Biochemist: What are the two sequences?

Structural biologist: The target is a response regulator from a Bacteroidota bacterium, possibly just one domain of it: MKHKLVLLVDDDADNNFVNAWILKKEFAEEVEAKQSAQEAIEYLRQRSNLRLELPSVIFLDIRMPIMDGFAFLDEFEKLSSHVKENCKIVMLSSSFDKSDYNRAMDNSHVVKYINKPLTPEALNDIK

The starting design is a minibinder of 63 residues: MTPKELKDNFLKAYDSGKYKNFEDATAKFRELFLKFADENPELADKALAYLFNEVMKELRARQ

The predicted pose of the binder on its target:
């Protein structure tokens, strides 16, 4: 059964394109993409305030300019409990870094850490 | 057509001046990619994602 809405957060439009293509196959009905962490936080805040459908999964790139994936997590924590209870976070990385992995997986909202590119196999255990 | 042939043909067309600019070439390759993926369902998604990223890497290098 597909997720109704998921969110991609990656400053690279090419990554967003190919990852959206992967996700739309069997994982998600709709995919929203944002090219900055700030836009993604504002998107979540706005949808919650308007009582619109929230993305059930957020695919969050670690390395982004200005506000990186970890700074996103700090801002995400400040959002309403409604957002935090309904949105799971999957961290994306271009290369493995043990320190990044440990830091990501210590966050209670982060359910998985995946090396890019996103693949259907990596999605199998995300409910 | 193989993934290598798609890549080589697209980049040759770019080098010959077929596309107005990087943005135009990117948009056209996205269209070609989706069509190629639809026409080749037997190819693994990981291989297709790799193809897309390699073409975009080559295209950026030409800017």
């Amino acid at each position: 059964m597909k997720h109704k809405l998921v969110l991609l957060v990656d400053d690279d439009a090419d990554n967003n394109f190919v990852n959206a293509w992967i996700l739309k196959k069997e994982f998600a009905e709709e995919v929203e993409a944002k090219q900055s962490a700030q836009e993604a936080i504002e998107y979540l805040r706005q949808r919650s305030n308007l009582r619109l459908e929230l993305p059930s999964v957020i695919f969050l790139d670690i390395r982004m300019p200005i506000m990186d994936g970890f700074a996103f997590l700090d801002e995400f924590e400040k959002l309403s409990s409604h957002v935090k209870e309904n949105c799971k976070i999957v961290m994306l990385s271009s290369s493995f870094d043990k320190s990044d992995y440990n830091r990501a997986m210590d966050n209670s909202h982060v359910v998985k850490y995946i090396n890019k590119p996103l693949t259907p196999e990596a999605l199998n255990d995300i409910k | 057509m193989t993934p290598k042939e798609l890549k080589d043909n697209f980049l040759k067309a770019y080098d010959s001046g077929k596309y107005k600019n990087f943005e135009d070439a990117t948009a056209k390759f996205r269209e070609l990619f989706l069509k190629f993926a639809d026409e080749n369902p037997e190819l693994a998604d990981k291989a297709l994602a790799y193809l897309f990223n390699e073409v975009m890497k080559e295209l950026r290098a030409r800017q």

Biochemist: And the site?

Structural biologist: It centers on a helical stretch of the target, where F17, V18, W21 and I22 form a hydrophobic patch. D12 and D14 lie at one end, K25 and E26 at the other, and P117 to E121 run alongside. The binder meets it with its second and third helices. Every structure and every effect on binding here is computed, and none is measured.

Biochemist: What does the first mutant do, R to L at position 30 in the binder's second helix?

Structural biologist: Predicted affinity falls sharply. R30 forms a salt bridge with the target's D14, hydrogen-bonds to the backbone of A13 and lies against F17. Leucine can make neither polar bond, which may be why the mutant has no reliable docked position.

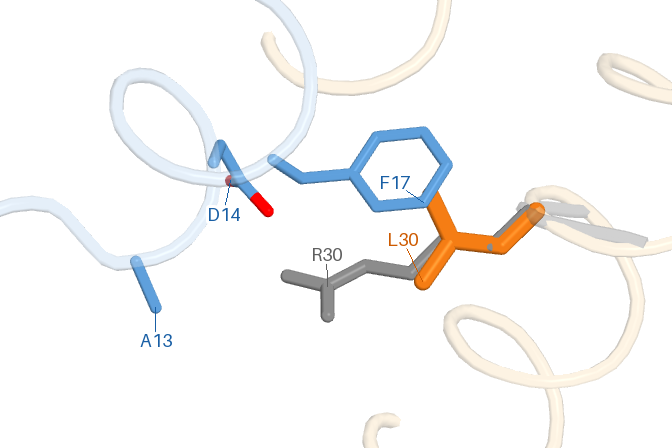
R to L at position 30, overlaid on the earlier design's pose near A13, D14 and F17, with the old side chain gray, the new one orange and target residues blue. Throughout, dashed lines are the polar contacts of just the one model drawn; some don't hold up in repeat predictions, and the text doesn't count them.

Biochemist: And A to G at position 37, in the same helix?

Structural biologist: Predicted binding is reduced. The methyl group of A37 rests on the target's W21, while glycine makes no lasting contact. The binder's L34 also loses W21, and its D45 loses P120. Glycine probably costs both packing and helix stability.

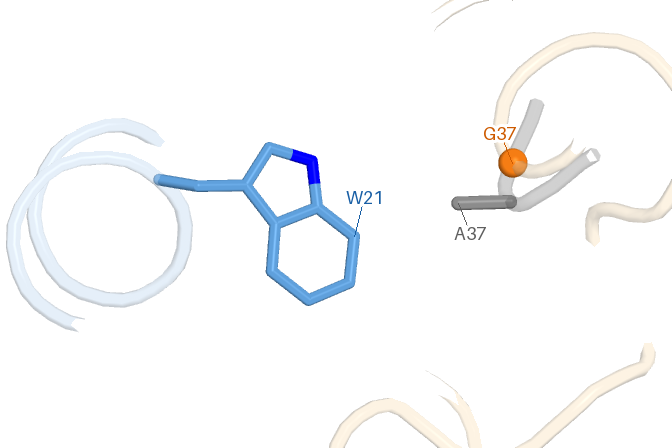
A to G at position 37, with the target's W21.

Biochemist: What about F to W at position 52, in the third helix?

Structural biologist: Predicted affinity falls. F52 sits against the target's D14, F17 and V18. Tryptophan keeps all three and adds a hydrogen bond to the D14 backbone, though the binder's L34 slips off W21. The larger ring may fit less well despite the extra bond.

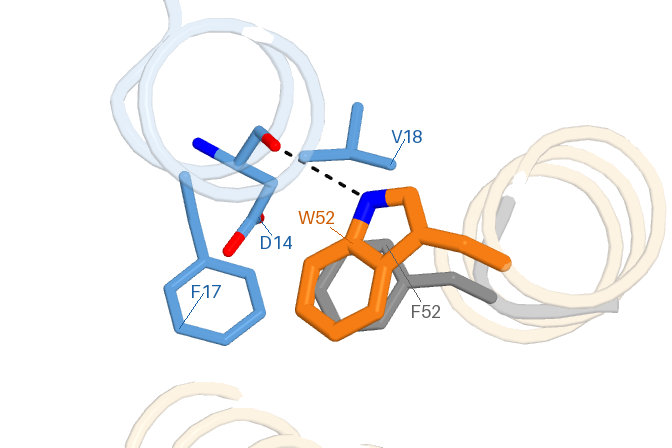
F to W at position 52, with the target's D14, F17 and V18.

Biochemist: How does R to K at position 30 fare?

Structural biologist: Predicted binding is essentially unchanged, so the starting design remains the running best. Lysine gives up the hydrogen bond to the target's A13 but keeps the D14 salt bridge and the F17 contact. That suggests the charge matters more than the backbone bond.

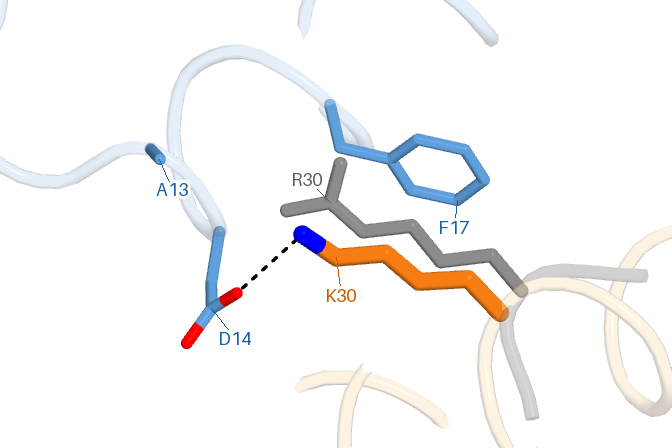
R to K at position 30, with the target's A13, D14 and F17.

Biochemist: And R to Y at position 30?

Structural biologist: That lowers predicted affinity. Tyrosine still touches the target's F17 and hydrogen-bonds to D14, but the salt bridge and the A13 bond are gone. A neutral donor seems an incomplete substitute for a positive charge.

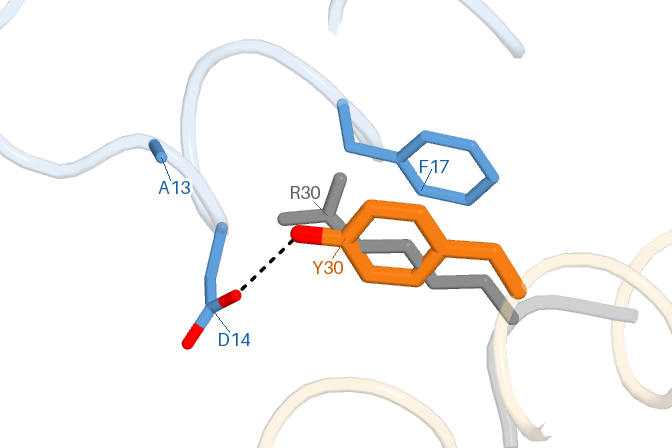
R to Y at position 30, with the target's A13, D14 and F17.

Biochemist: What comes of D to N at position 45, in the third helix?

Structural biologist: Predicted affinity rises, and this mutant becomes the running best. D45 contacts the target's W21, I22 and P120 and forms a salt bridge with K25. N45 retains only W21 and hydrogen-bonds to E26, while the binder's L34 loses W21. A neutral amide plausibly suits a spot near both hydrophobic residues and a carboxylate, since it can donate a hydrogen bond where aspartate would be repelled.

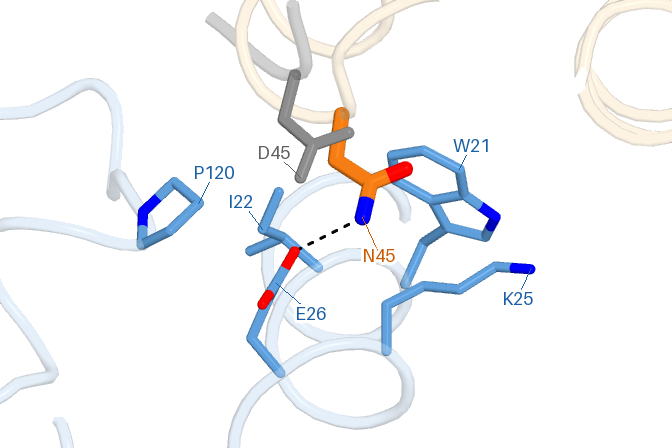
D to N at position 45, with the target's W21, I22, K25, E26 and P120.

Biochemist: And N to D at position 21, in a loop of the binder?

Structural biologist: Predicted binding stays about level. Neither residue has a persistent contact with the target, so the added charge has no obvious partner there. N21 stays.

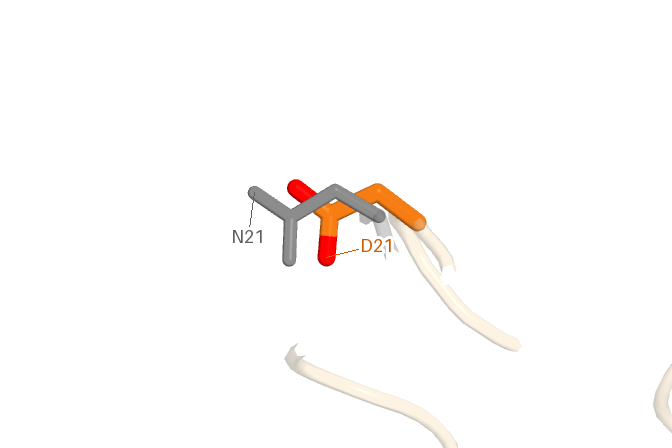
N to D at position 21, with no target residue close enough to draw.

Biochemist: What does T to S at position 26 do, in the second helix?

Structural biologist: Predicted binding is improved, and the new running best carries S26 along with N45. Threonine only grazes the target's D14, whereas serine hydrogen-bonds to it, perhaps because the hydroxyl turns more freely without the methyl group. Other contacts shift too. The binder's N45 reaches K25, its K46 trades T119 for P120 and a salt bridge with E121, and its R60 loses the salt bridge to D14.

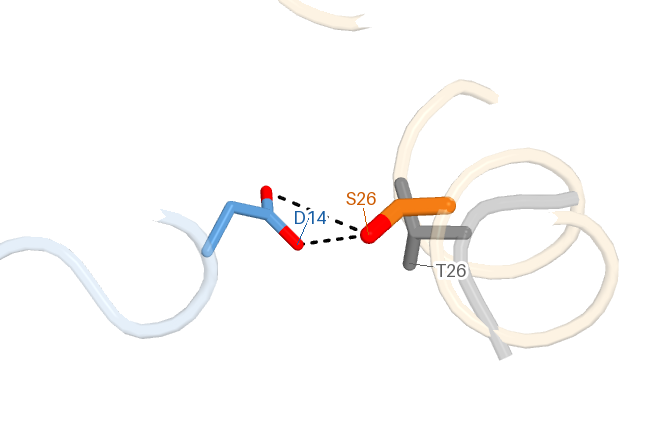
T to S at position 26, with the target's D14.

Biochemist: How about F to L at position 33, also in the second helix?

Structural biologist: There is a large drop in predicted affinity. F33 lies against the target's F17 and W21, and with leucine no convincing complex emerges. Those two aromatic rings seem to need a broad, flat partner, and hydrophobicity alone is apparently insufficient.

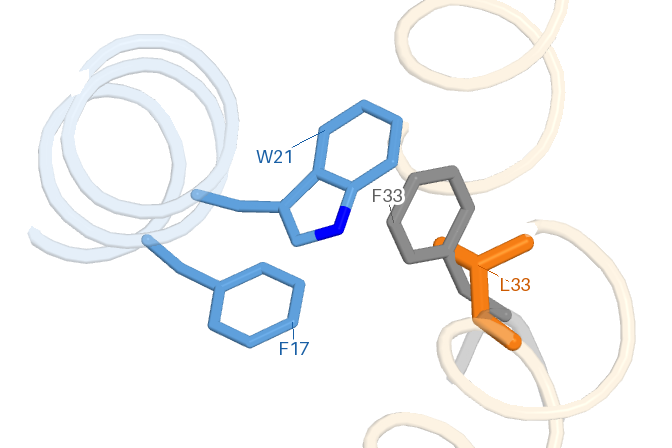
F to L at position 33, with the target's F17 and W21.

Biochemist: And next door, L to N at position 34?

Structural biologist: Predicted affinity hardly moves. In the running best, L34 touches only the target's F17, and asparagine does the same. Tolerance of a polar residue suggests a peripheral contact. L34 is kept.

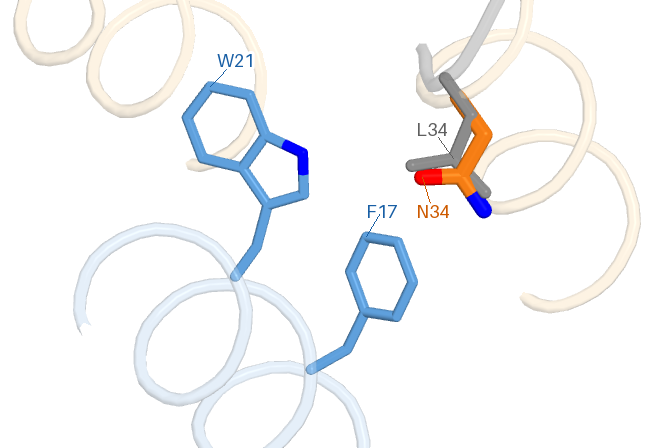
L to N at position 34, with the target's F17 and W21.

Biochemist: What happens with S to A at position 26?

Structural biologist: Predicted binding is reduced. Alanine lacks the hydroxyl, so the hydrogen bond to the target's D14 gives way to a glancing contact. Together with threonine, this suggests that serine's advantage is a well-placed hydroxyl, beyond its small size.

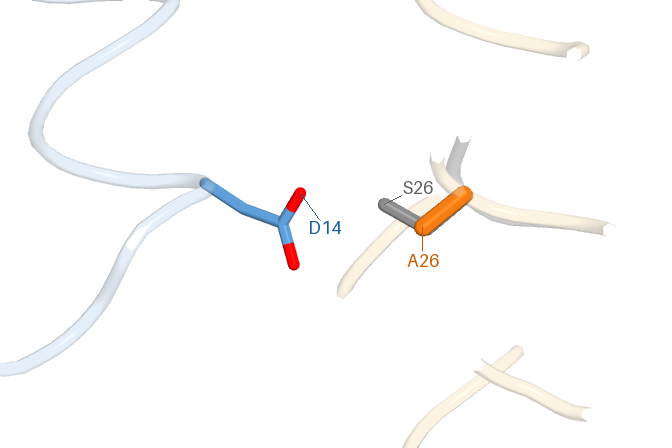
S to A at position 26, with the target's D14.

Biochemist: And F to H at position 52?

Structural biologist: Predicted affinity falls steeply. Histidine touches the same target residues, D14, F17 and V18, but its smaller, polar ring is probably a poor match for the hydrophobic pair. The binder's K46 also loses P120 and E121, and its R60 switches from D12 to D14.

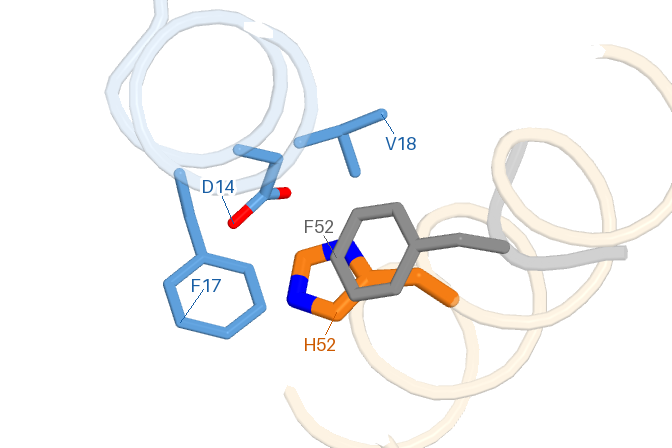
F to H at position 52, with the target's D14, F17 and V18.

Biochemist: What about F to M at position 52?

Structural biologist: Predicted binding is greatly reduced here too. Methionine keeps the target's F17 and V18 but loses D14. The binder's N45 loses its bond to E26 and its K46 loses P120 and E121, although R60 regains D14. Since larger, more polar and more flexible replacements all do worse, I infer that this spot favors the size and shape of a phenyl ring.

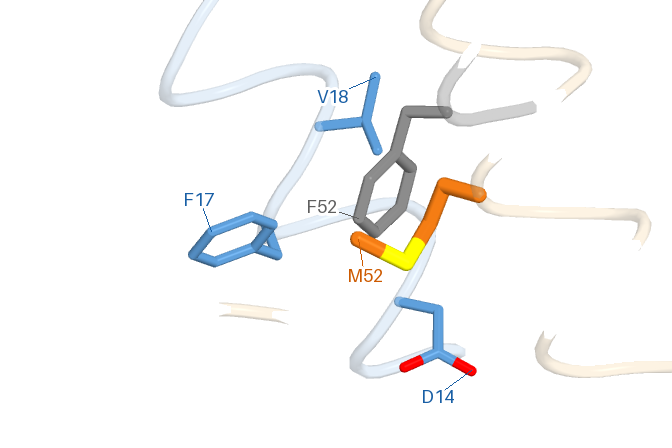
F to M at position 52, with the target's D14, F17 and V18.

Biochemist: How does A to V at position 49 turn out, in the third helix?

Structural biologist: Predicted affinity rises, so V49 joins S26 and N45 in the running best. Alanine just brushes the target's V18 and W21, while valine packs against W21 and I22, likely filling spare room on the hydrophobic patch. The binder's N45 exchanges K25 for I22, and its Y50 now reaches P117.

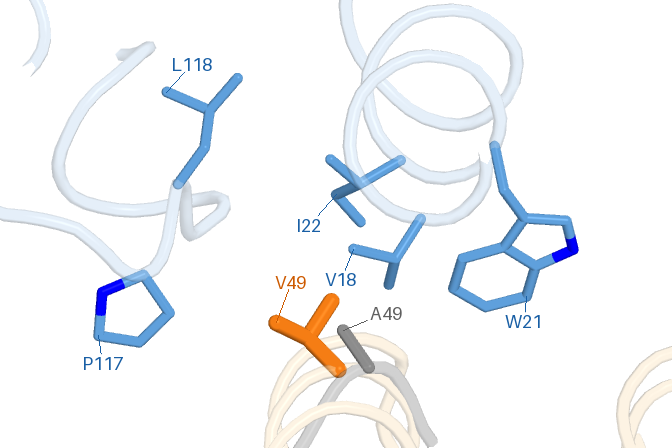
A to V at position 49, with the target's V18, W21, I22, P117 and L118.

Biochemist: And M to I at position 56, further along that helix?

Structural biologist: Predicted binding is much the same. Both side chains rest against the target's D14, so the exact shape appears to matter little. The binder's V49 picks up V18 without clear benefit, and M56 stays.

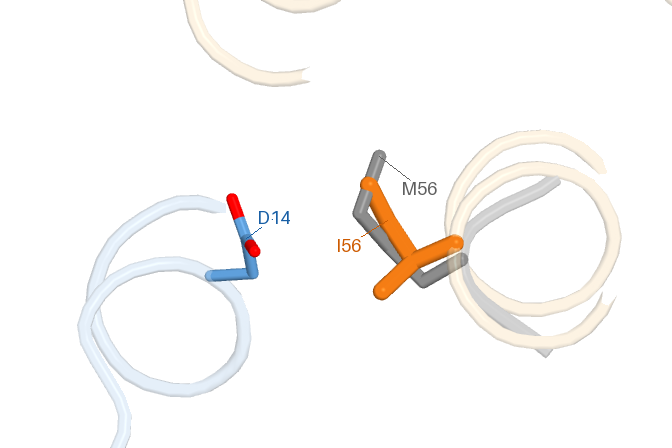
M to I at position 56, with the target's D14.

Biochemist: What does E to D at position 54 do, in the same helix?

Structural biologist: It makes no real difference to predicted affinity. The side chain shortens and keeps its charge, and neither version engages the target steadily. E54 remains.

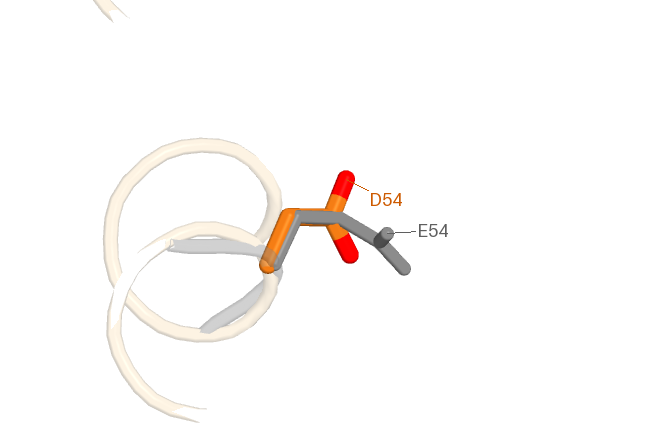
E to D at position 54, with no target residue close enough to draw.

Biochemist: And R to E at position 30?

Structural biologist: Predicted affinity falls. In the running best, R30 packs against the target's A13 and F17 and pairs with D14. Glutamate keeps F17 but puts a negative charge beside D14, where it is presumably repelled. The binder's R60 gains a salt bridge to D14 and its V49 touches V18, but these do not make up the loss.

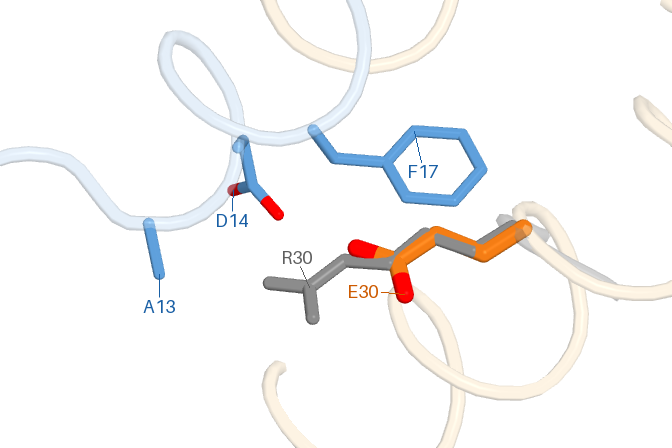
R to E at position 30, with the target's A13, D14 and F17.

Biochemist: What about K to A at position 57, in the third helix?

Structural biologist: Predicted binding is about unchanged. Neither residue holds a contact with the target, so this positive charge seems to contribute little. The running best keeps K57.

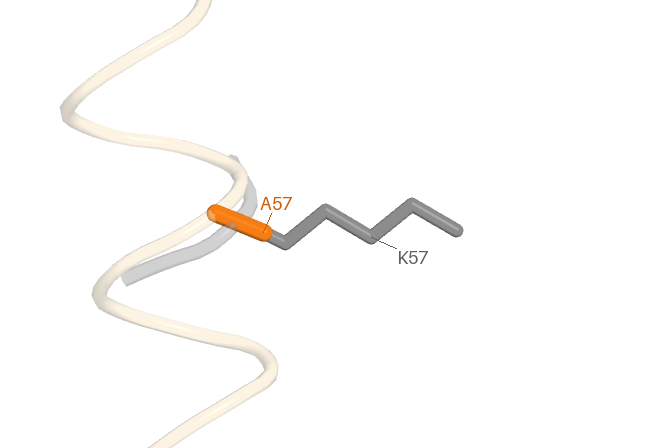
K to A at position 57, with no target residue close enough to draw.

Biochemist: And A to S at position 44, in the loop before that helix?

Structural biologist: Predicted affinity holds roughly steady. Alanine has no regular contact with the target, and serine's hydroxyl finds none either. The mutation is not carried forward.

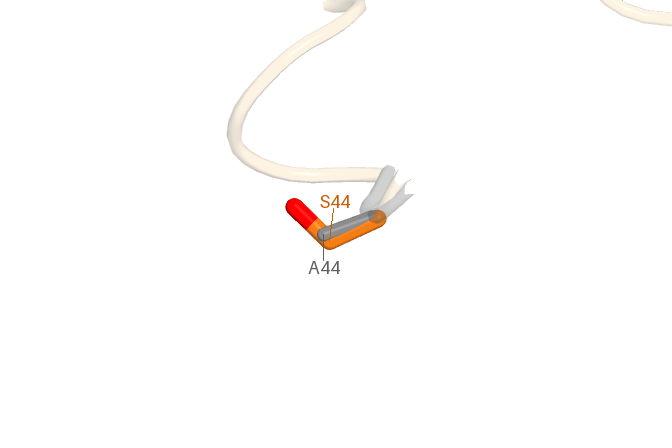
A to S at position 44, with no target residue close enough to draw.

Biochemist: Which design comes out best overall?

Structural biologist: The one combining D to N at position 45, T to S at position 26 and A to V at position 49. Its predicted binding is greatly improved over the start, and its interface is modelled with confidence. Its sequence is: MTPKELKDNFLKAYDSGKYKNFEDASAKFRELFLKFADENPELANKALVYLFNEVMKELRARQ

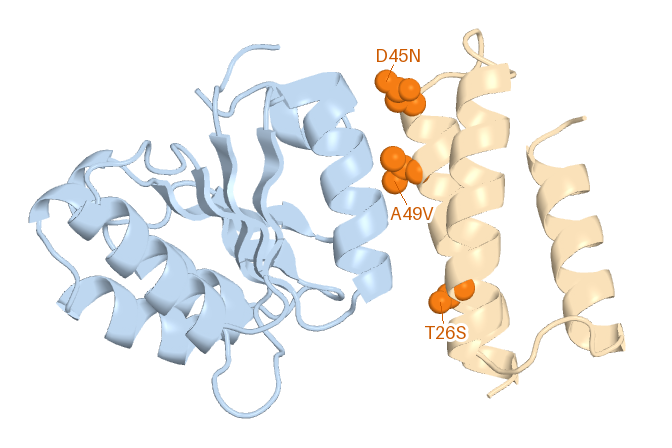
The whole final complex, with the target pale blue, the binder pale orange and the side chains that differ from the start as orange spheres.

Biochemist: So what does this target want from a binder?

Structural biologist: The predictions favor close hydrophobic packing on the target's F17, V18, W21 and I22. On the binder, that means phenylalanine at 33 and 52, valine over alanine at 49, and alanine over glycine at 37. Around that core, they favor partners for the target's acids: arginine or lysine at 30 and serine at 26 for D14, and asparagine at 45 for E26. The binder's K46, L48, Y50 and R60 contact E121, W21, P117 and D12 respectively, but no mutant tests them directly.

Binder positions 34 and 56 tolerate the mutations tried, as do 21, 44, 54 and 57, which make no stable contact. The predictions argue against a neutral or acidic residue at 30, aspartate at 45, and threonine or alanine at 26, and against replacing either core phenylalanine, even with another hydrophobic residue.